# Edits to a minibinder against a bacterial polymerase beta nucleotidyltransferase domain-containing protein

Target sequence: MLTTHEHKALDTLKNVISKKYKLIDFLIYGSKASGKDTEESDIDIMIELEEEGRNVRWDIYNMVAEINVSYGCVISPILFSRRELEDGPMDESPIYRRIAKEGIRI

Starting binder: DKEVAEEFLKLLKELIAVAESGDTKEVEEKHEEILKKVDKKTARLFRRIFRASKRALFRQIALQNQ

Nothing here is measured in a laboratory: every structure, and every verdict on an edit, is a computational prediction.

## Design 1: I49F

Binder I49, in helix 3, rests against target N68. With phenylalanine there, the design ranks far below the starting binder, which remains the incumbent. F49 reaches target V69 and V74 as well, but binder L45 leaves target G72. The ring may be too bulky for its neighbors to stay seated.

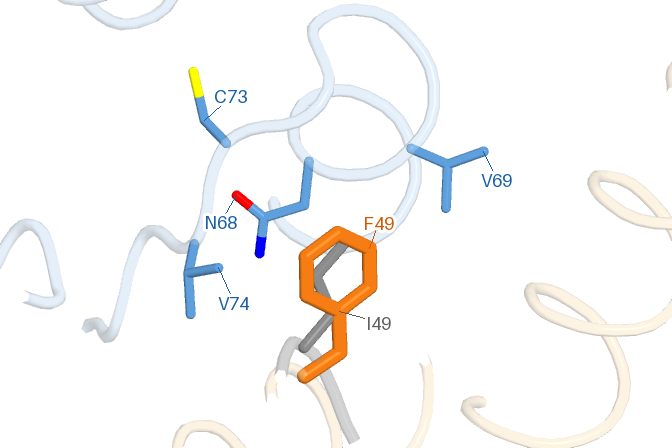
I49F beside target N68, V69, C73 and V74, with the old side chain gray, the new one orange and target residues blue. Only one of the repeated predictions is pictured each time, with dashes for its possible hydrogen bonds; the description keeps to bonds found in a majority of the models.

## Design 2: Q60L

Binder Q60, in helix 3, touches target R57, Y61 and L79, and hydrogen-bonds to Y61 and the L79 backbone. Computed binding drops sharply with leucine. L60 lies against target R57, W58 and Y61, but has no polar group to make either bond, which probably explains the loss.

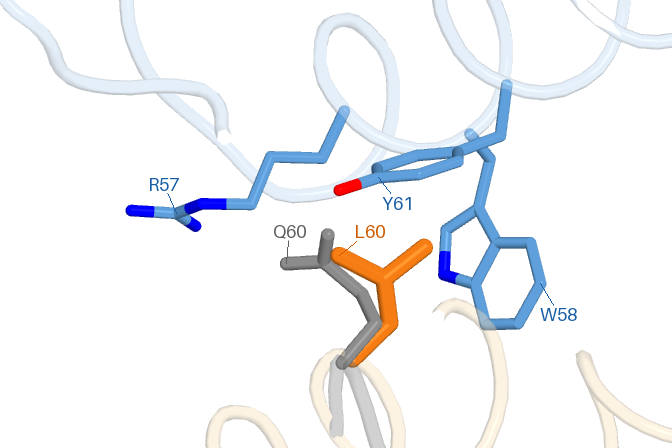
Q60L near target R57, W58 and Y61, with the old binder overlaid on the new pose.

## Design 3: R48Y

In helix 3, binder R48 forms salt bridges with target loop residues E40 and D42, hydrogen-bonds to the E40 backbone and touches V74. Tyrosine ranks about level and is not kept. Y48 retains contact and a hydrogen bond with target E40, so a positive charge seems dispensable here.

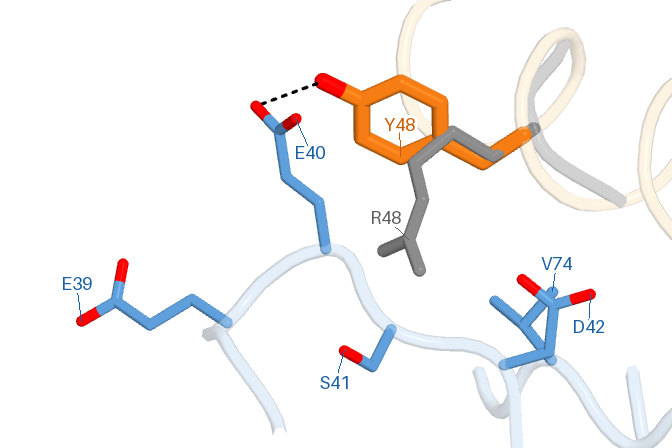
R48Y with target E39, E40, S41, D42 and V74.

## Design 4: I49L

Leucine replaces binder I49, the neighbor of target N68. The ranking hardly moves, and the incumbent stands. L49 touches target N68 and V74, while binder R48 loses its salt bridge to target E40. A side chain of isoleucine's size apparently fits where phenylalanine does not.

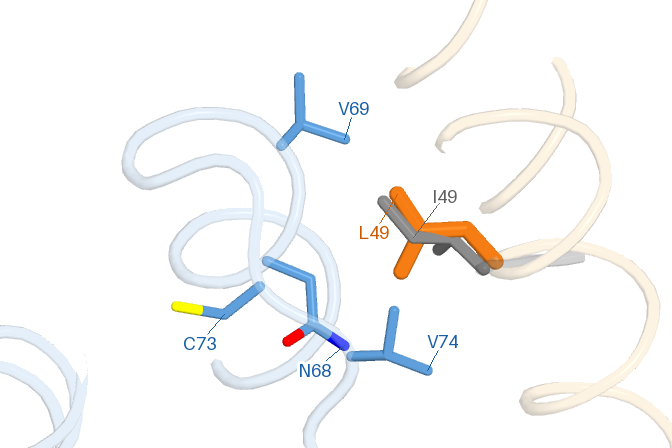
I49L with target N68, V69, C73 and V74.

## Design 5: K13R/I49A

Binder K13, in helix 1, forms a salt bridge with target E66, and binder I49 meets target N68. This pair ranks lower. R13 preserves the bridge, whereas A49 only grazes target V74, and the contact between binder L45 and target G72 disappears. Lost packing at position 49 is plausible, though the edits are not separated.

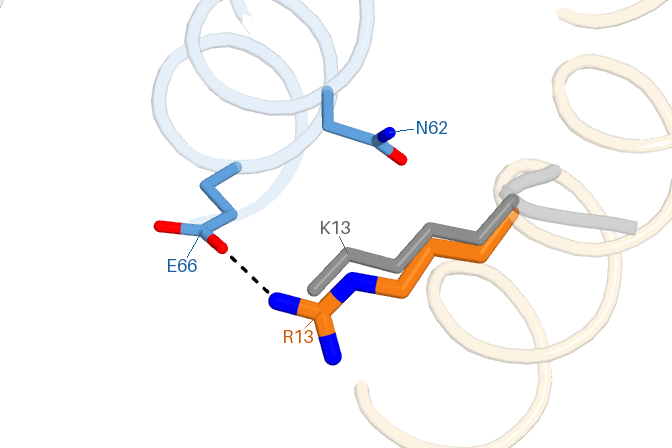
K13R with target N62 and E66.

## Design 6: I16Y

From helix 1, binder I16 sits against target W58, Y61 and N62. Tyrosine sends computed binding far down. Y16 keeps W58 and Y61 but loses N62, and binder E20 parts from target W58. A large ring probably crowds this already aromatic patch.

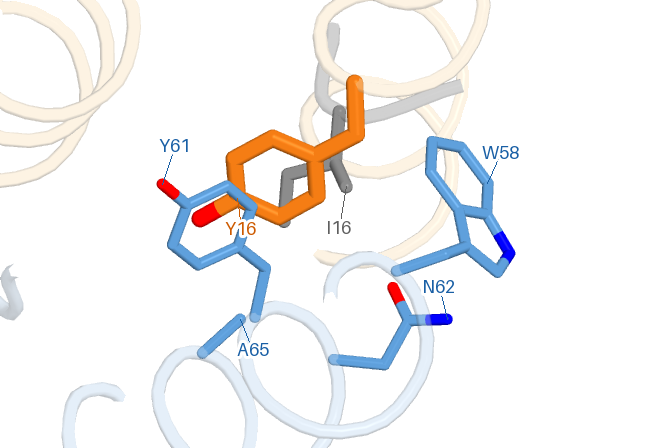
I16Y with target W58, Y61, N62 and A65.

## Design 7: L12R/K13E

In helix 1, binder L12 covers target A65 and binder K13 pairs with target E66. The double edit ranks below the incumbent. R12 touches target Y61 and A65, while E13 loses the salt bridge and just brushes target N62. Repulsion from E66 or a charge at a nonpolar contact could be responsible.

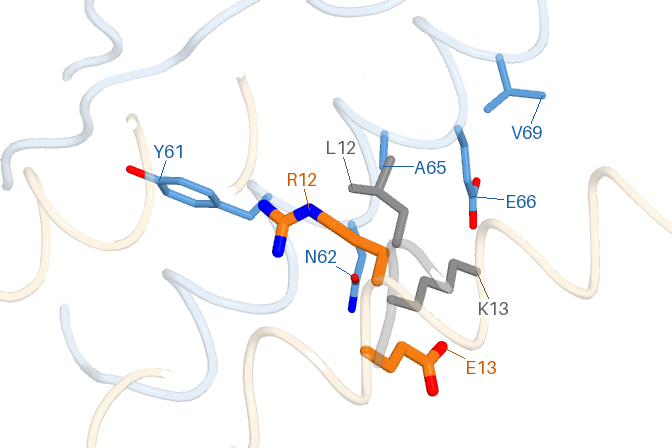
L12R/K13E with target Y61, N62, A65, E66 and V69.

## Design 8: R59Y/L63I

In helix 3, binder R59 hydrogen-bonds to target Y29 and S76, and binder L63 nestles among target I78, F80, M90 and I95. Together the edits rank much lower. Y59 touches target I78 and I95 without making the hydrogen bonds, and I63 retains only M90. Either the polar or the hydrophobic loss could account for the fall.

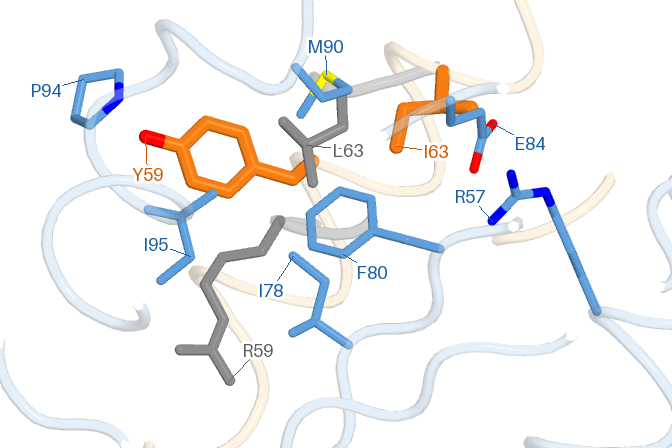
R59Y/L63I with target residues including I78, F80, M90 and I95.

## Design 9: E20R/Q64Y

Binder E20, in helix 1, leans on target W58, while binder Q64, in helix 3, touches and hydrogen-bonds to target R57. Computed binding is essentially unchanged, and neither edit is kept. R20 stays on W58 and hydrogen-bonds to target N55. Y64 keeps the R57 bond, adds one to target E84 and reaches M90. These extra contacts bring no net gain, though opposing effects could be hidden in the pair.

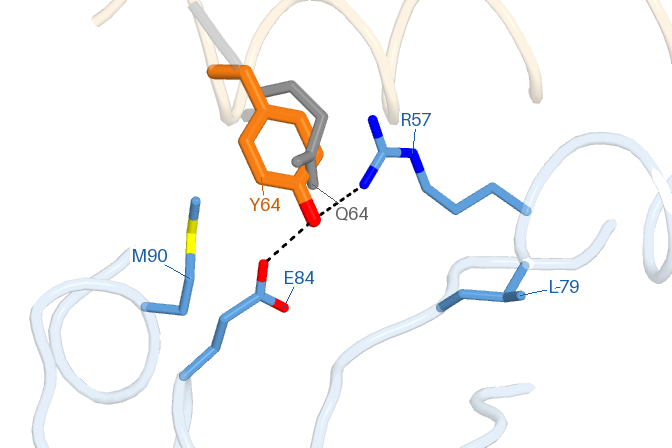
Q64Y with target R57, L79, E84 and M90.

## Design 10: I49Y

Tyrosine takes the place of binder I49 beside target N68. The design falls far in the ranking. Y49 trades N68 for target V69 and V74, and binder L45 again loses target G72. The resemblance to I49F suggests too little room for an aromatic ring.

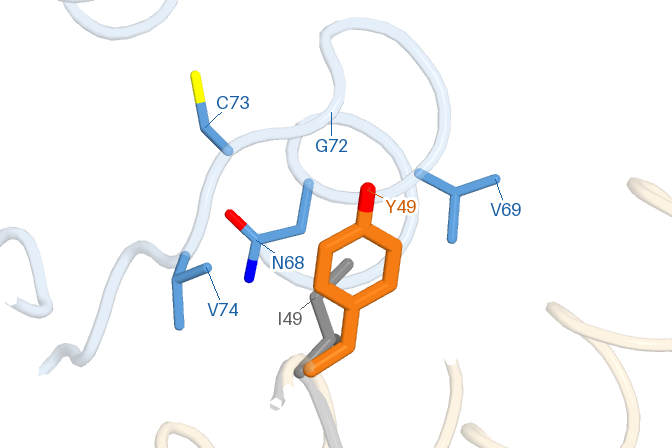
I49Y with target N68, V69, G72, C73 and V74.

## Design 11: E20D

Binder E20, which lies against target W58, is shortened by one methylene. Computed binding goes up, and this design becomes the incumbent. D20 keeps that contact and adds a hydrogen bond to W58 and a salt bridge with target R54. The shorter side chain probably holds its carboxylate where it can engage both.

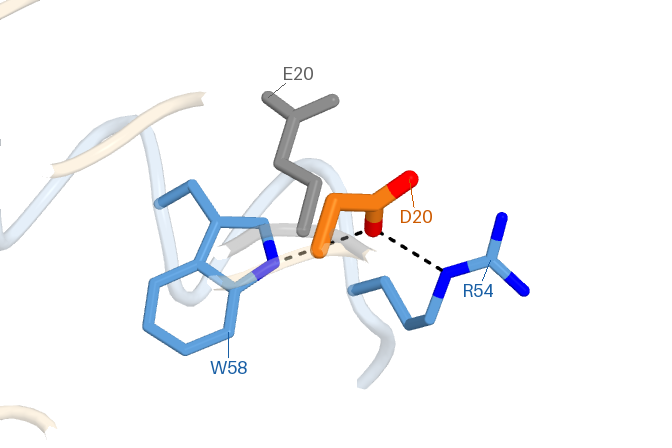
E20D with target R54 and W58.

## Design 12: Q64N

Binder Q64, hydrogen-bonded to target R57, is shortened to asparagine. The result ranks lower than the E20D incumbent. N64 hardly reaches R57, and binder Q60 loses a contact with target W58. Since both glutamine and tyrosine make the R57 bond, reach is the likely issue.

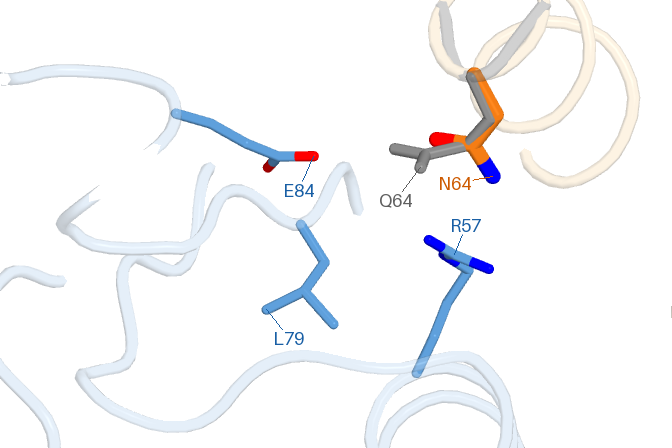
Q64N with target R57, L79 and E84.

## Design 13: A52L

Binder A52, in helix 3, is only in marginal contact with target D42, V74 and S76. Leucine lowers computed binding steeply. L52 presses against D42 and V74, but binder R48 loses its salt bridge to D42 and binder R59 its hydrogen bond to S76. The apparent gap may be clearance that the helix needs.

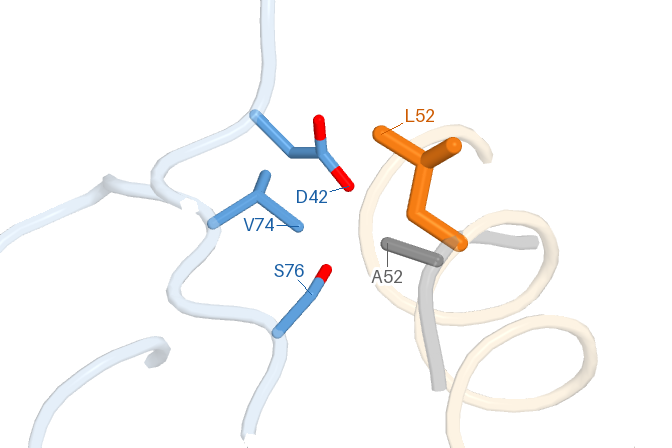
A52L with target D42, V74 and S76.

## Design 14: I49S/Q64P

Binder I49 contacts target N68, and binder Q64 hydrogen-bonds to target R57. With both replaced, the design ranks lower. S49 scarcely meets target V74, and P64 touches target M90 instead of R57. Serine may be too small, and proline may disturb the end of helix 3, but their shares are unknown.

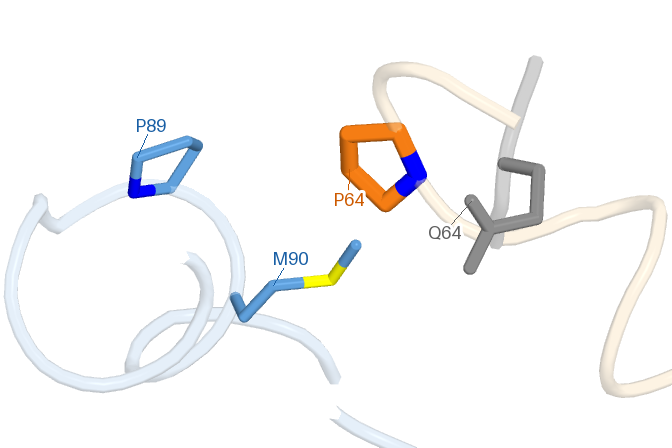
Q64P near target P89 and M90, with the old binder overlaid on the new pose.

## Design 15: L12F

Phenylalanine replaces binder L12 over target A65. A large drop in computed binding follows. F12 still touches A65, but neighboring binder K13 loses its salt bridge with target E66. The ring may nudge helix 1 out of position.

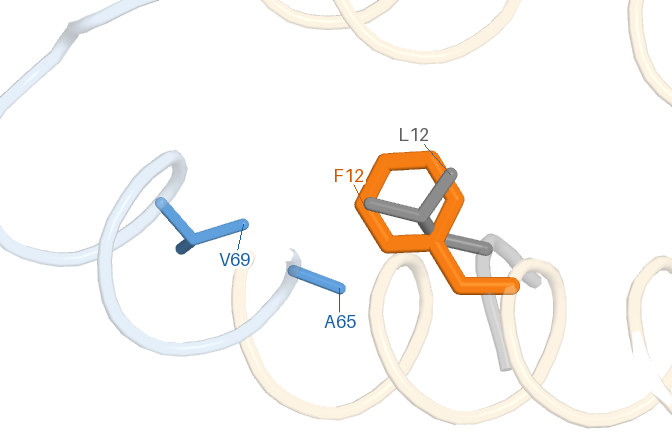
L12F with target A65 and V69.

## Design 16: I34V/K40P

Neither binder I34, in helix 2, nor binder K40, in helix 3, has a steady target contact. The pair ranks higher and joins E20D in the incumbent. The new residues also stay clear of the target, while binder D20 shifts its packing from target W58 to R54. The contacts do not explain the gain. Proline can suit the start of a helix, so an effect on the fold is possible, but neither edit is tested alone.

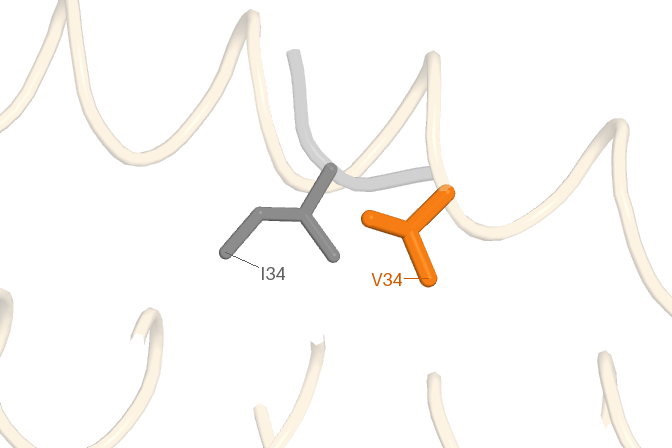
I34V, with the old binder overlaid on the new pose and no target residue near enough to draw.

## Design 17: Q60N

In the incumbent, binder Q60 touches target R57, W58, Y61 and L79, hydrogen-bonding to Y61 and the L79 backbone. Computed binding goes down with asparagine. N60 bonds to R57 instead and still touches Y61, but loses both original bonds. Taken with Q60L, this suggests that the site needs glutamine's length as well as its amide.

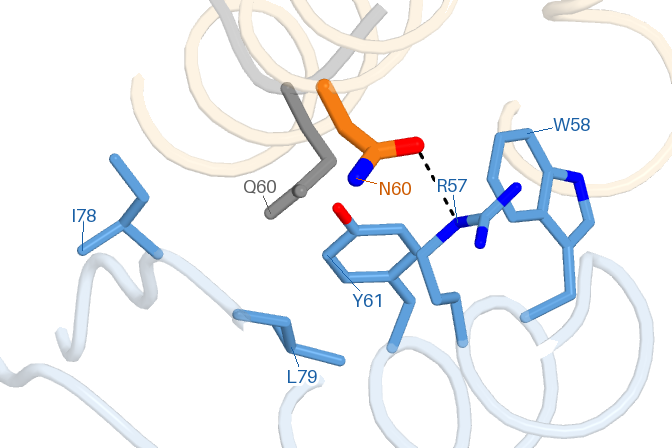
Q60N with target R57, W58, Y61, I78 and L79.

## Design 18: L57V

Binder L57, in helix 3, lies against target W58 and Y61. Valine makes no appreciable difference to the ranking and is not carried forward. V57 keeps both contacts, so a smaller aliphatic side chain seems sufficient.

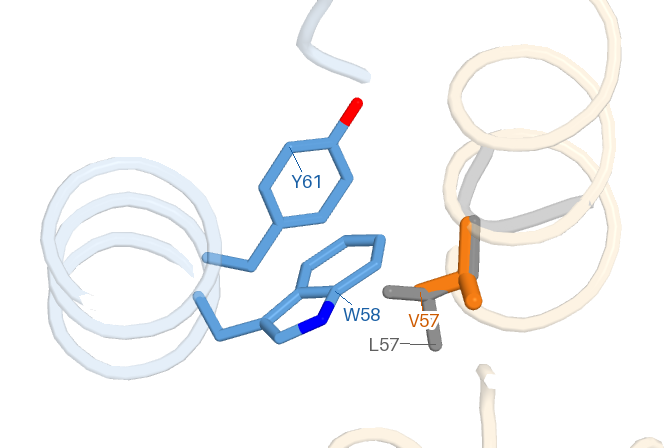
L57V with target W58 and Y61.

## Design 19: I16V/I49Q

Binder I16 touches target W58, Y61 and N62, and binder I49 touches target N68. The pair ranks on a par with the incumbent, which stays. V16 keeps W58 and Y61, while Q49 remains against N68 and hydrogen-bonds to the backbone of target N68 and C73. Position 49 may depend more on size than on hydrophobicity, although the edits could offset each other.

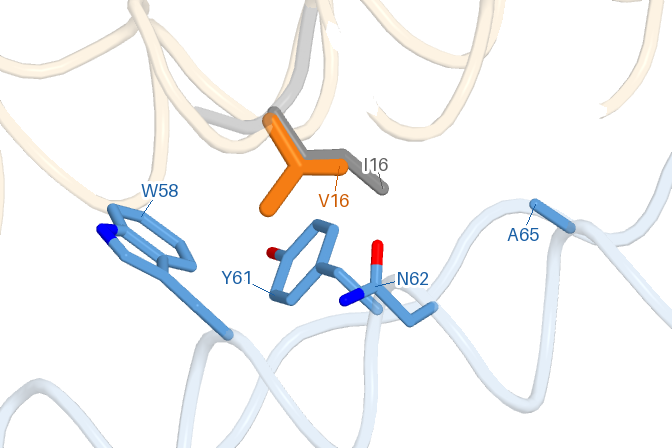
I16V with target W58, Y61, N62 and A65.

## The final design: E20D/I34V/K40P

The best design comes from design 16. It ranks far above the starting binder, and its interface is predicted with confidence.

Final sequence: DKEVAEEFLKLLKELIAVADSGDTKEVEEKHEEVLKKVDPKTARLFRRIFRASKRALFRQIALQNQ

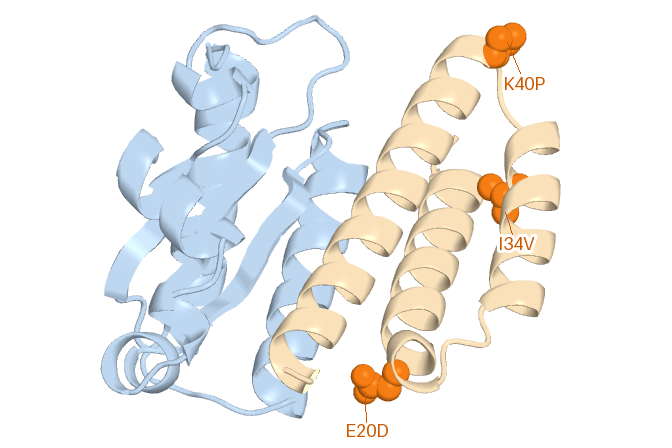
The final complex, with the target pale blue, the binder pale orange and side chains that differ from the start as orange spheres.

## What the predictions favor

Binder helices 1 and 3 carry the interface. Along the target helix bearing W58, Y61 and A65, the predictions favor aliphatic residues of moderate size: leucine at binder position 12, isoleucine at 16 and leucine or valine at 57. Valine at 16 is tolerated in a paired edit. Aspartate is preferred to glutamate at binder position 20, facing target R54 and W58, and a positive charge at 13 suits target E66.

On helix 3, the predictions favor glutamine at 60, which reaches target Y61 and the L79 backbone, and a polar side chain at 64 long enough to bond with target R57. Position 52 is better as alanine than leucine, position 49 suits a medium-sized, nonaromatic residue, and position 48 accepts arginine or tyrosine. Binder R59, bonded to target Y29, and L63, against target I78, M90 and I95, appear worth keeping, though they are only changed together. Away from the interface, V34 and P40 are favored as a pair.

The changes to avoid are aromatic rings at binder positions 12, 16 and 49, added bulk at 52, loss of the amide at 60, and shortened amides at 60 or 64. Several of these add contacts locally while disrupting others, so a larger side chain is no guarantee of better predicted binding.